# A nanobody against a spider endonuclease domain

The surface this nanobody covered was a patch of strands and loops, with a tryptophan and an isoleucine offering nonpolar contact and several lysines and arginines supplying positive charge. It belonged to an endonuclease/exonuclease/phosphatase domain-containing protein from the spider Araneus ventricosus. All the structures and outcomes here were predicted by computer, and none was checked in the laboratory.

The target, possibly a single domain of that protein: MALKIVSWNCHGLQTQKEDIESIINKFQPICLGLQETYLKPHLSAKFKNYITQRNDFQHGSRASGGVACLTSWQMPSKPILLNTQLQADAIQIQLGSRITVCYLYLPPRDHIEQRHLDELIRQLPSPFFLQGDLNGHNSLG

The starting nanobody: QVQLVESGGALVQPGGSLRLSCAASGFTISDAISRWYRQAPGKEREWVAGMGEDGDEKSYEDSVKGRFTISRDDARNTVYLQMNSLKPEDTAVYYCNVADEDDYWGQGTQVTVSS

The two are predicted to dock like this:
């Protein structure tokens, strides 16, 4: 059985909810990372049979960027608490062995310092991989 | 205020049965995924069973399949774990978890399987 780990920059979770549900229905992913969610704190990000972990970002009173990680009810998973200013979510999943998936959004105009990436990576249990929308930023080991 | 209170943990002989209960307040369990985890002494917490929001879809860790059954009673807002044919390796603290956008945990109930 192939296990699917999917990433999608949705450009607005609320406006793209039907498309996100279509991705869920088609792929039945174990884990789905969303970037540019643009969620304000009071807005819902509920998807049936998925657990949503979200990290919302604001610029003033407006939503700005944002990430979410949807994990399937069917598989054991453990959220990883991150201490970072980067737009990231991480989850540890059990696929025969433990694997950490980190979803990362790097906005195209931001300058990203290597030390911030190093600090994020240090928080991820091994083995891990990074996924998401990096917008051409150099980087990650 | 959301609370999850587990009960039903006990000392039981191998081959015995127990039913664990997880009563929820401040939260409607039919709106969420329900799960049971366990943690044996000196080990990490591990997933045991899960149930989708509709209550019909269920999944189990391989070592408990056919012995354990997750269920819920929506009218009592309670999740259950029926544990049959208990073995010493089932000894652990059992935790109830309910989640959708928020992740809620009970404090656990001790199950000890020993002759």
């Amino acid at each position: 059985m192939a296990l699917k780990i999917v990433s999608w920059n949705c450009h607005g979770l609320q406006t793209q909810k039907e498309d996100i549900e279509s991705i869920i229905n088609k792929f039945q992913p174990i884990c789905l990372g969303l970037q540019e969610t643009y969620l304000k704190p009071h807005l819902s990000a509920k998807f049936k049979n998925y657990i949503t972990q979200r990290n919302d970002f604001q610029h003033g009173s407006r939503a700005s960027g944002g990430v979410a990680c949807l994990t399937s009810w069917q598989m054991p998973s453990k959220p990883i608490l991150l201490n970072t200013q980067l737009q990231a979510d991480a989850i540890q999943i059990q696929l025969g062995s433990r694997i950490t998936v980190c979803y990362l959004y790097l906005p195209p105009r931001d300058h990203i310092e290597q030390r911030h990436l190093d600090e994020l990576i240090r928080q991820l249990p091994s083995p891990f991989f990074l996924q998401g929308d990096l917008n051409g930023h150099n980087s990650l080991g | 205020q959301v609370q999850l209170v587990e009960s039903g943990g006990a000392l039981v002989q191998p081959g015995g049965s127990l039913r664990l209960s997880c009563a929820a307040s401040g939260f409607t369990i039919s709106d969420a995924i329900s799960r049971w985890y366990r943690q044996a002494p000196g080990k990490e917490r591990e997933w045991v069973a899960g149930m989708g929001e509709d209550g019909d879809e269920k999944s189990y860790e391989d070592s408990v399949k056919g012995r354990f059954t997750i269920s819920r009673d929506d009218a009592r807002n309670t999740v259950y774990l029926q544990m049959n044919s208990l073995k010493p390796e089932d000894t652990a603290v059992y935790y109830c978890n309910v989640a959708d956008e928020d992740d809620y945990w009970g404090q656990g109930t001790q199950v000890t399987v020993s002759s």

Numbering runs sequentially along each chain, without any antibody scheme. At the outset, the binder's I33 in CDR1 lay against target N49, Y50, I51 and W73. CDR2 met target K48, N49 and W73, while CDR3 reached target I51, R54 and the loop from S44 to K46. Each candidate was made by mutating the best binder so far, which I'll call the reference, and was compared with it.

## Around target W73 and K46

The first candidate combined D31Y in CDR1 with M51W in CDR2. The binder's D31 had only grazed target K46, and its M51 had only grazed target W73. With this pair, predicted binding suffered. No reliable pose emerged. Perhaps the aromatic rings were too bulky, but neither could be blamed individually.

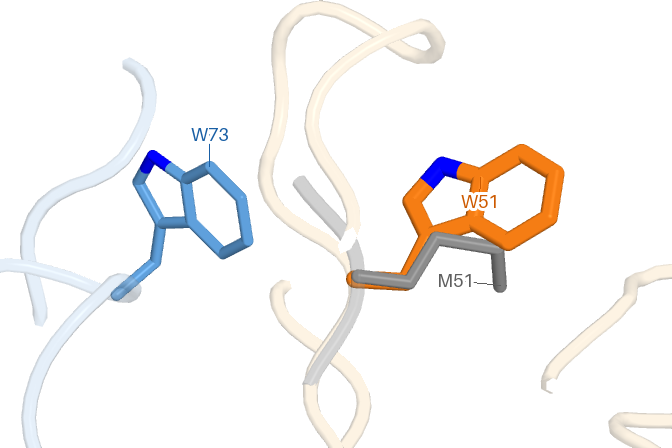
M51W laid onto the earlier design's pose, with the old side chain in gray, the new one in orange and target W73 in blue. Dashes in these pictures mark polar contacts in a single prediction; some don't hold up in repeat predictions, and the text doesn't count them.

Next came G50R in CDR2 with D100L in CDR3. The glycine had been at the fringe of target W73, and the aspartate had brushed target K46, Y50, I51 and T52. The result was a loss of predicted affinity. The binder could not be placed with confidence, so crowding by arginine and the removal of an acid near a lysine both remained guesses.

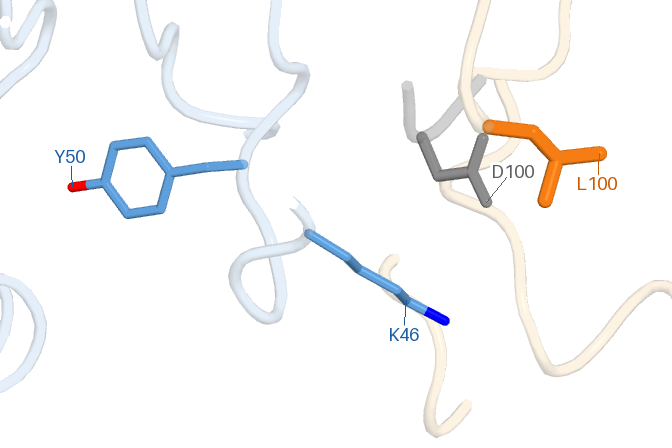
D100L laid onto the earlier design's pose, beside target K46 and Y50.

E57Y changed a CDR2 glutamate that rested against target W73. Its computed effect on binding was unfavorable, and the starting design remained the reference. You might expect tyrosine to stack well on tryptophan, but stacking needs the proper geometry, and there was no dependable pose to show what had happened.

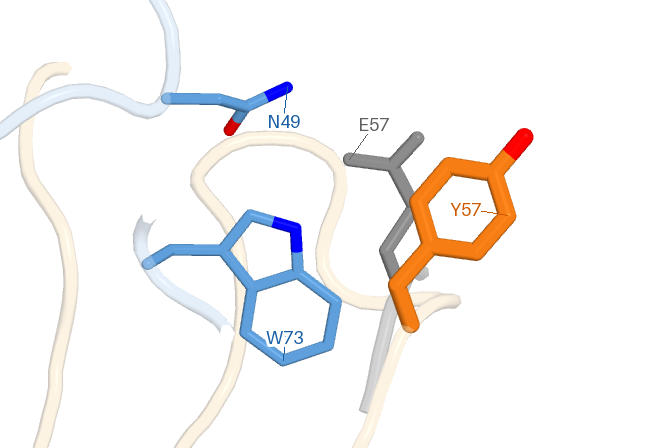
E57Y with target N49 and W73.

## CDR3 and the strand at target I51

The next candidate carried A99V and D100Y. The binder's A99 had sat against target I51, while its D100 had skimmed target K46 and the strand from Y50 to T52. Versus the reference, this was predicted to be a far stronger binder, and both mutations were carried forward.

The new V99 still met target I51, and the new Y100 leaned on target K46. Elsewhere, binder E53 gained packing against target N49, and binder E101 lost its packing against target K46. Either larger side chain could have improved the fit.

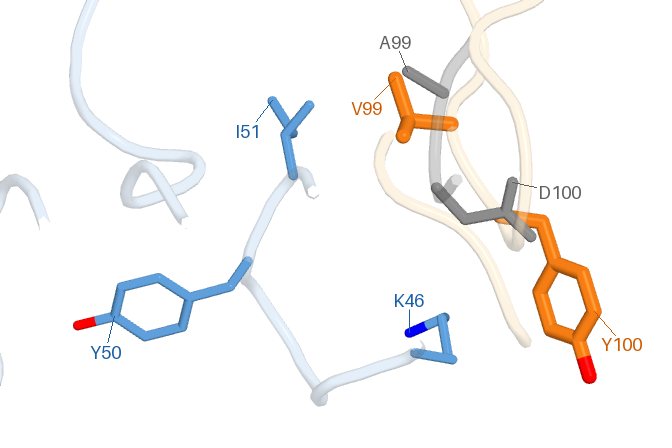
D100Y and A99V with target K46, Y50 and I51.

Y100D then put aspartate back in place of the tyrosine lying against target K46. The predicted effect on binding was about neutral, so the reference kept its tyrosine. The aspartate hardly reached the lysine. Notice that this candidate differed from the start only by A99V, which therefore appeared to account for the earlier gain. Valine's extra methyl groups probably filled the space against target I51 better.

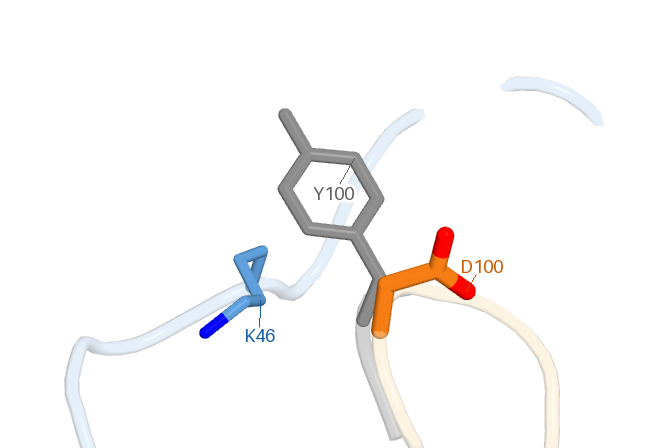
Y100D beside target K46.

## The CDR loops along target K46 to T52 and W73

G52N added a side chain to a CDR2 glycine that had made only glancing contact with target N49 and W73. After this mutation, the binder was expected to bind more tightly, and it became the reference. The asparagine settled against target W73, plausibly filling a gap beside the ring with little added bulk.

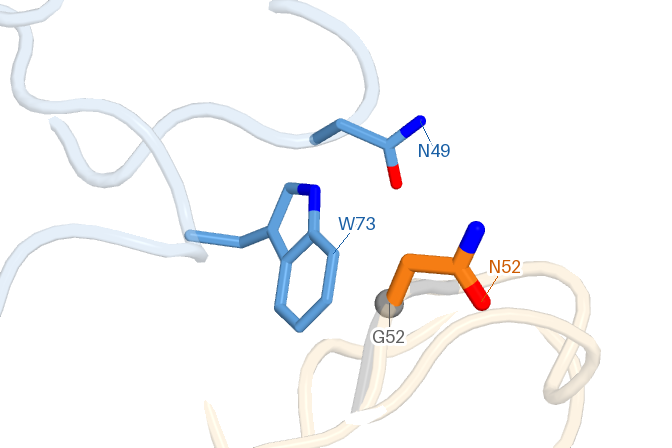
G52N with target N49 and W73.

I33F, M51P and V99L arrived together. The binder's I33 had nestled among target N49, Y50, I51 and W73, its M51 had brushed target W73, and its V99 had pressed on target I51. Here predicted binding suffered badly, and no trustworthy pose was found. The larger side chains might have crowded the interface, or proline might have distorted the CDR2 backbone.

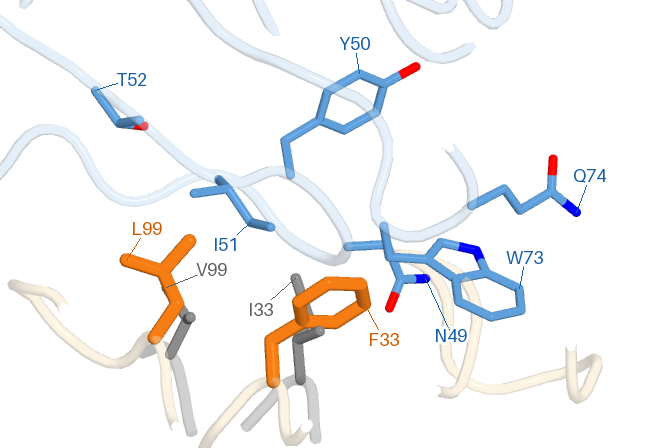
I33F and V99L laid onto the earlier design's pose, with target N49, Y50, I51, T52, W73 and Q74.

D54Y replaced the CDR2 aspartate that formed a salt bridge with target K48. It brought a large loss of predicted affinity, with the binder's placement left uncertain. A neutral tyrosine cannot form that salt bridge, which was the simplest explanation, although its size may also have mattered.

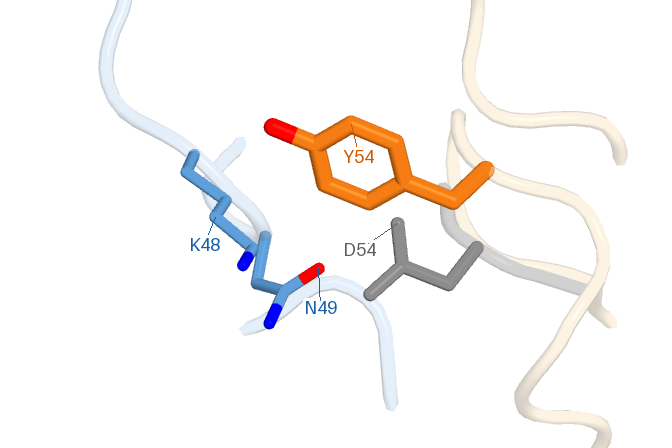
D54Y with target K48 and N49.

V99L was then tried alone, changing the valine that rested on target I51. Its modelled effect on binding was strongly unfavorable, and it gave no convincing pose. Leucine is hydrophobic too, but it reaches farther and branches farther from the backbone. My reading is that alanine underfilled this spot and leucine was too long or awkwardly shaped for it.

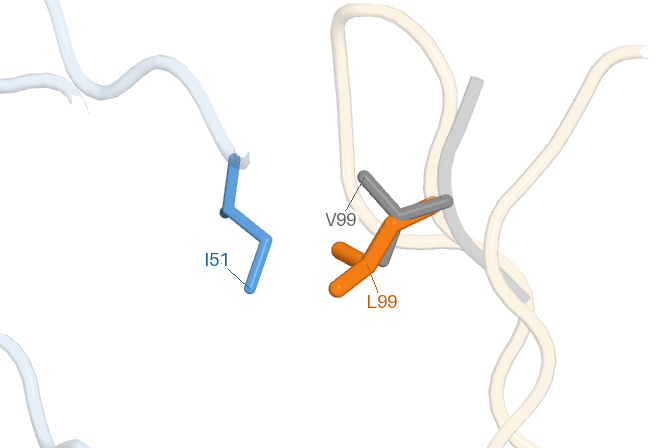
V99L beside target I51.

Another candidate combined D31G, A32R and Y100D. In the reference, neither CDR1 residue held a lasting contact with the target, and binder Y100 lay against target K46. Versus that reference, it was predicted to be about an equally good binder, and it was not kept.

The backbone of binder G31 hydrogen-bonded to target K46. Binder D100 packed against the same lysine and made a backbone-to-backbone hydrogen bond with target T52, while binder R32 found no steady partner. Binder E101 gained packing and a hydrogen bond at target A45, plus a salt bridge with target R54. The added contacts did not explain the tie.

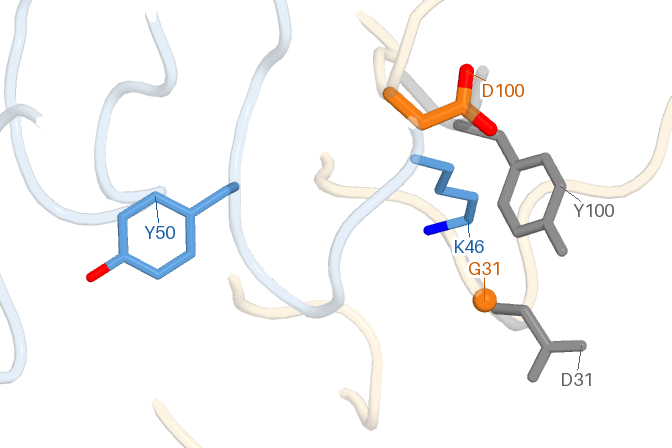
Y100D and D31G with target K46 and Y50.

I33F by itself changed the isoleucine seated among target N49, Y50, I51 and W73. The predicted effect on binding was sharply negative. No pose could be trusted, but a side chain with such close neighbors probably had little room to grow into a rigid ring. So I33F and V99L had each been damaging without M51P, whose own effect stayed unknown.

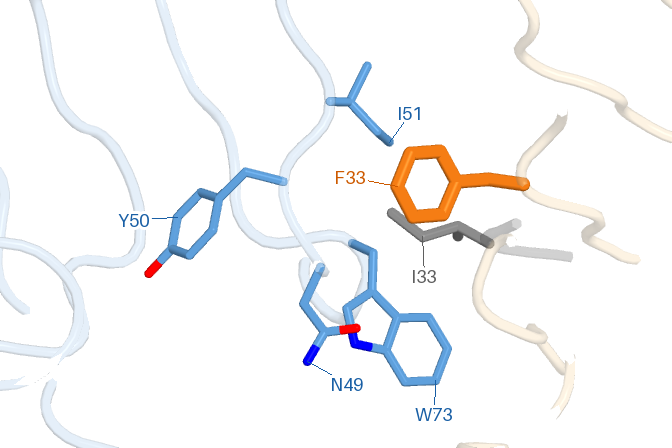
I33F among target N49, Y50, I51 and W73.

Then came D54S, E57F and V99I. The old residues had, respectively, formed a salt bridge with target K48, rested on target W73 and met target I51. After these mutations, the binder was expected to bind far more loosely, and its position was unresolved. The missing charge, the new ring or the extra bulk at binder position 99 could each have contributed.

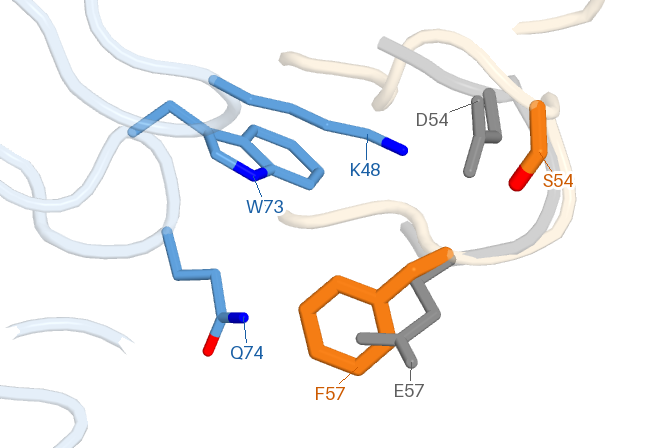
E57F and D54S with target K48, W73 and Q74.

The next candidate joined A32R, E53D and Y100D. Binder A32 had no steady contact, and binder Y100 leaned on target K46. Binder E53 had formed a salt bridge with target K46, packed against target K48 and N49, and hydrogen-bonded with that asparagine. With this combination, predicted binding improved, and all three mutations entered the reference.

The shorter D53 kept the packing and hydrogen bonds, but its salt bridge now went to target K48. Binder D100 took up target K46 through packing and a salt bridge, and bonded backbone to backbone with target T52. The backbone of binder D31 also bonded to target K46, and binder E101 regained its contacts with target A45. Binder R32, however, put a like charge near target K46.

Giving each lysine well-placed acidic partners may have outweighed that repulsion. The earlier tie involving A32R and Y100D pointed toward E53D, but that candidate also carried D31G, so the credit could not be assigned cleanly.

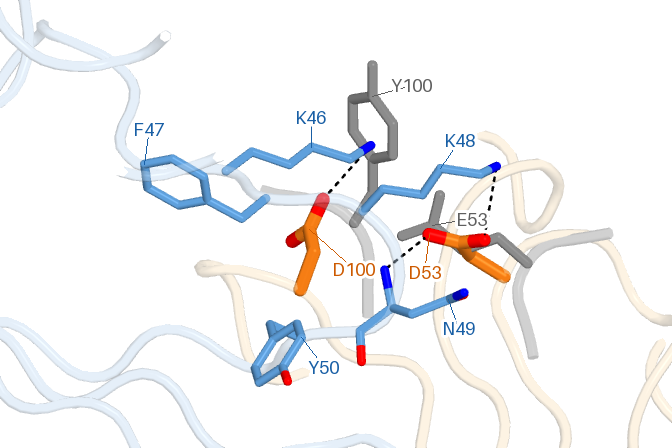
E53D and Y100D with target K46, F47, K48, N49 and Y50.

D53L replaced the aspartate that paired with target K48 and hydrogen-bonded with target N49, packing against both. The outcome was a large drop in predicted affinity. Leucine preserved the packing and the hydrogen bond from its own backbone, but lost the salt bridge and the bond to the backbone of target N49. Binder D31 also let go of target K46.

A new salt bridge from binder E44 to target K78 and packing of binder E101 against target K46 did not compensate. Since leucine roughly resembles aspartate in shape, the carboxylate was probably what mattered.

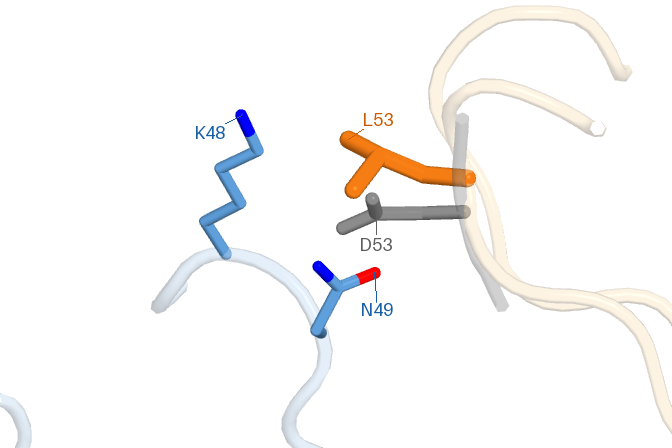
D53L with target K48 and N49.

K58H altered a CDR2 lysine that scarcely reached target W73. Its computed effect on binding was essentially null, and the reference stood. Histidine made equally faint contact, suggesting that neither side chain contributed much.

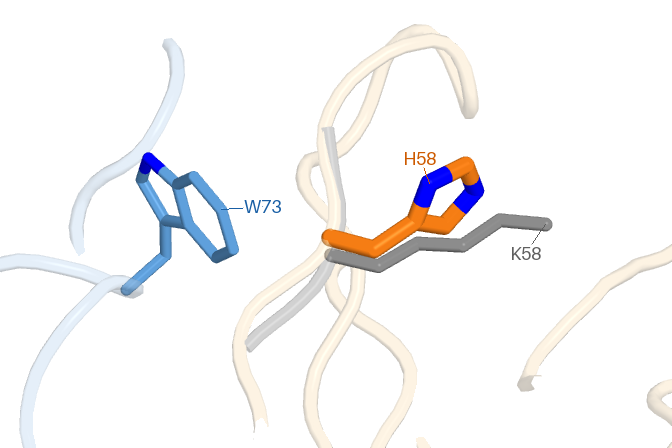
K58H beside target W73.

## Target R54 and the loop from S44 to K48

E101Q swapped an acid for an amide in CDR3. The glutamate had packed against target S44, A45 and T52, hydrogen-bonded to target S44 and the A45 backbone, and formed a salt bridge with target R54. Versus the reference, this candidate was modelled as about an equally good binder, and it was not adopted.

Glutamine lost target S44 but kept the contacts with target A45 and T52, and it met target R54 through a hydrogen bond. A neutral polar partner apparently sufficed there.

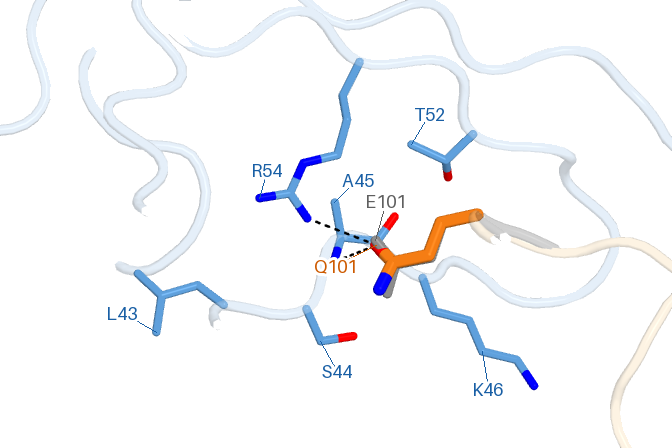
E101Q with target L43, S44, A45, K46, T52 and R54.

R32P and D54S replaced the arginine near target K46 and the aspartate paired with target K48. Their predicted effect on binding was strongly negative. Neither new residue held a steady contact. Target K46 also lost its hydrogen bond from binder D31, and its packing and salt bridge with binder D100.

Any relief from repulsion was apparently outweighed by disruption at both lysines. Serine removed a charge and proline may have reshaped CDR1, but their effects were not separated.

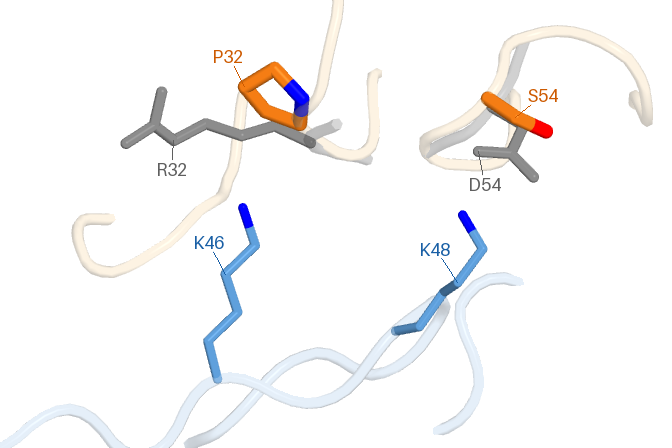
D54S and R32P with target K46 and K48.

## The whole interface

The best design was the candidate that introduced A32R, E53D and Y100D. With binder position 100 back to aspartate, it differed from the start by A32R, G52N, E53D and A99V. It was predicted to bind far better than the start, with a confidently modelled interface.

Its sequence: QVQLVESGGALVQPGGSLRLSCAASGFTISDRISRWYRQAPGKEREWVAGMNDDGDEKSYEDSVKGRFTISRDDARNTVYLQMNSLKPEDTAVYYCNVVDEDDYWGQGTQVTVSS

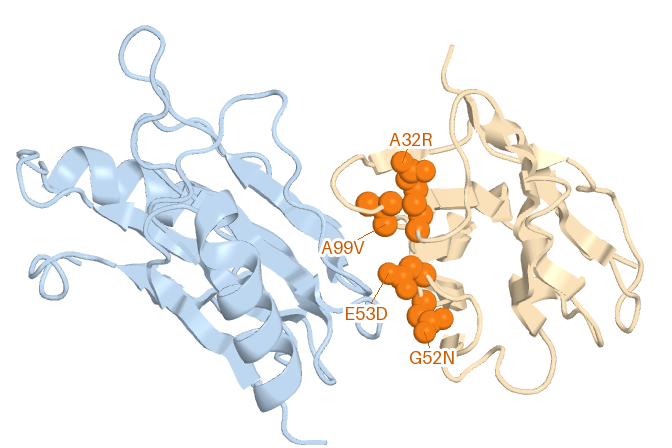
The final complex, with the target in pale blue, the binder in pale orange and the side chains that differ from the start as orange spheres.

So what did this target want? Around target I51 and W73, the predictions favored modest, closely fitting side chains: the binder's I33, V99 and N52. Along the target's lysine loop, they favored acids, with binder D53 and D54 facing target K48. Binder D100 paired with target K46, although tyrosine had served about as well in an earlier background. Binder position 101 accepted glutamate or glutamine, and position 58 lysine or histidine. The framework contacts, binder E44 with target R98 and binder W47 with target P76, were never tested by mutation.

The predictions argued against phenylalanine at binder position 33, leucine at 53 or 99, and tyrosine at 54 or 57. They favored filling small gaps with small additions while keeping the acidic partners of target K48.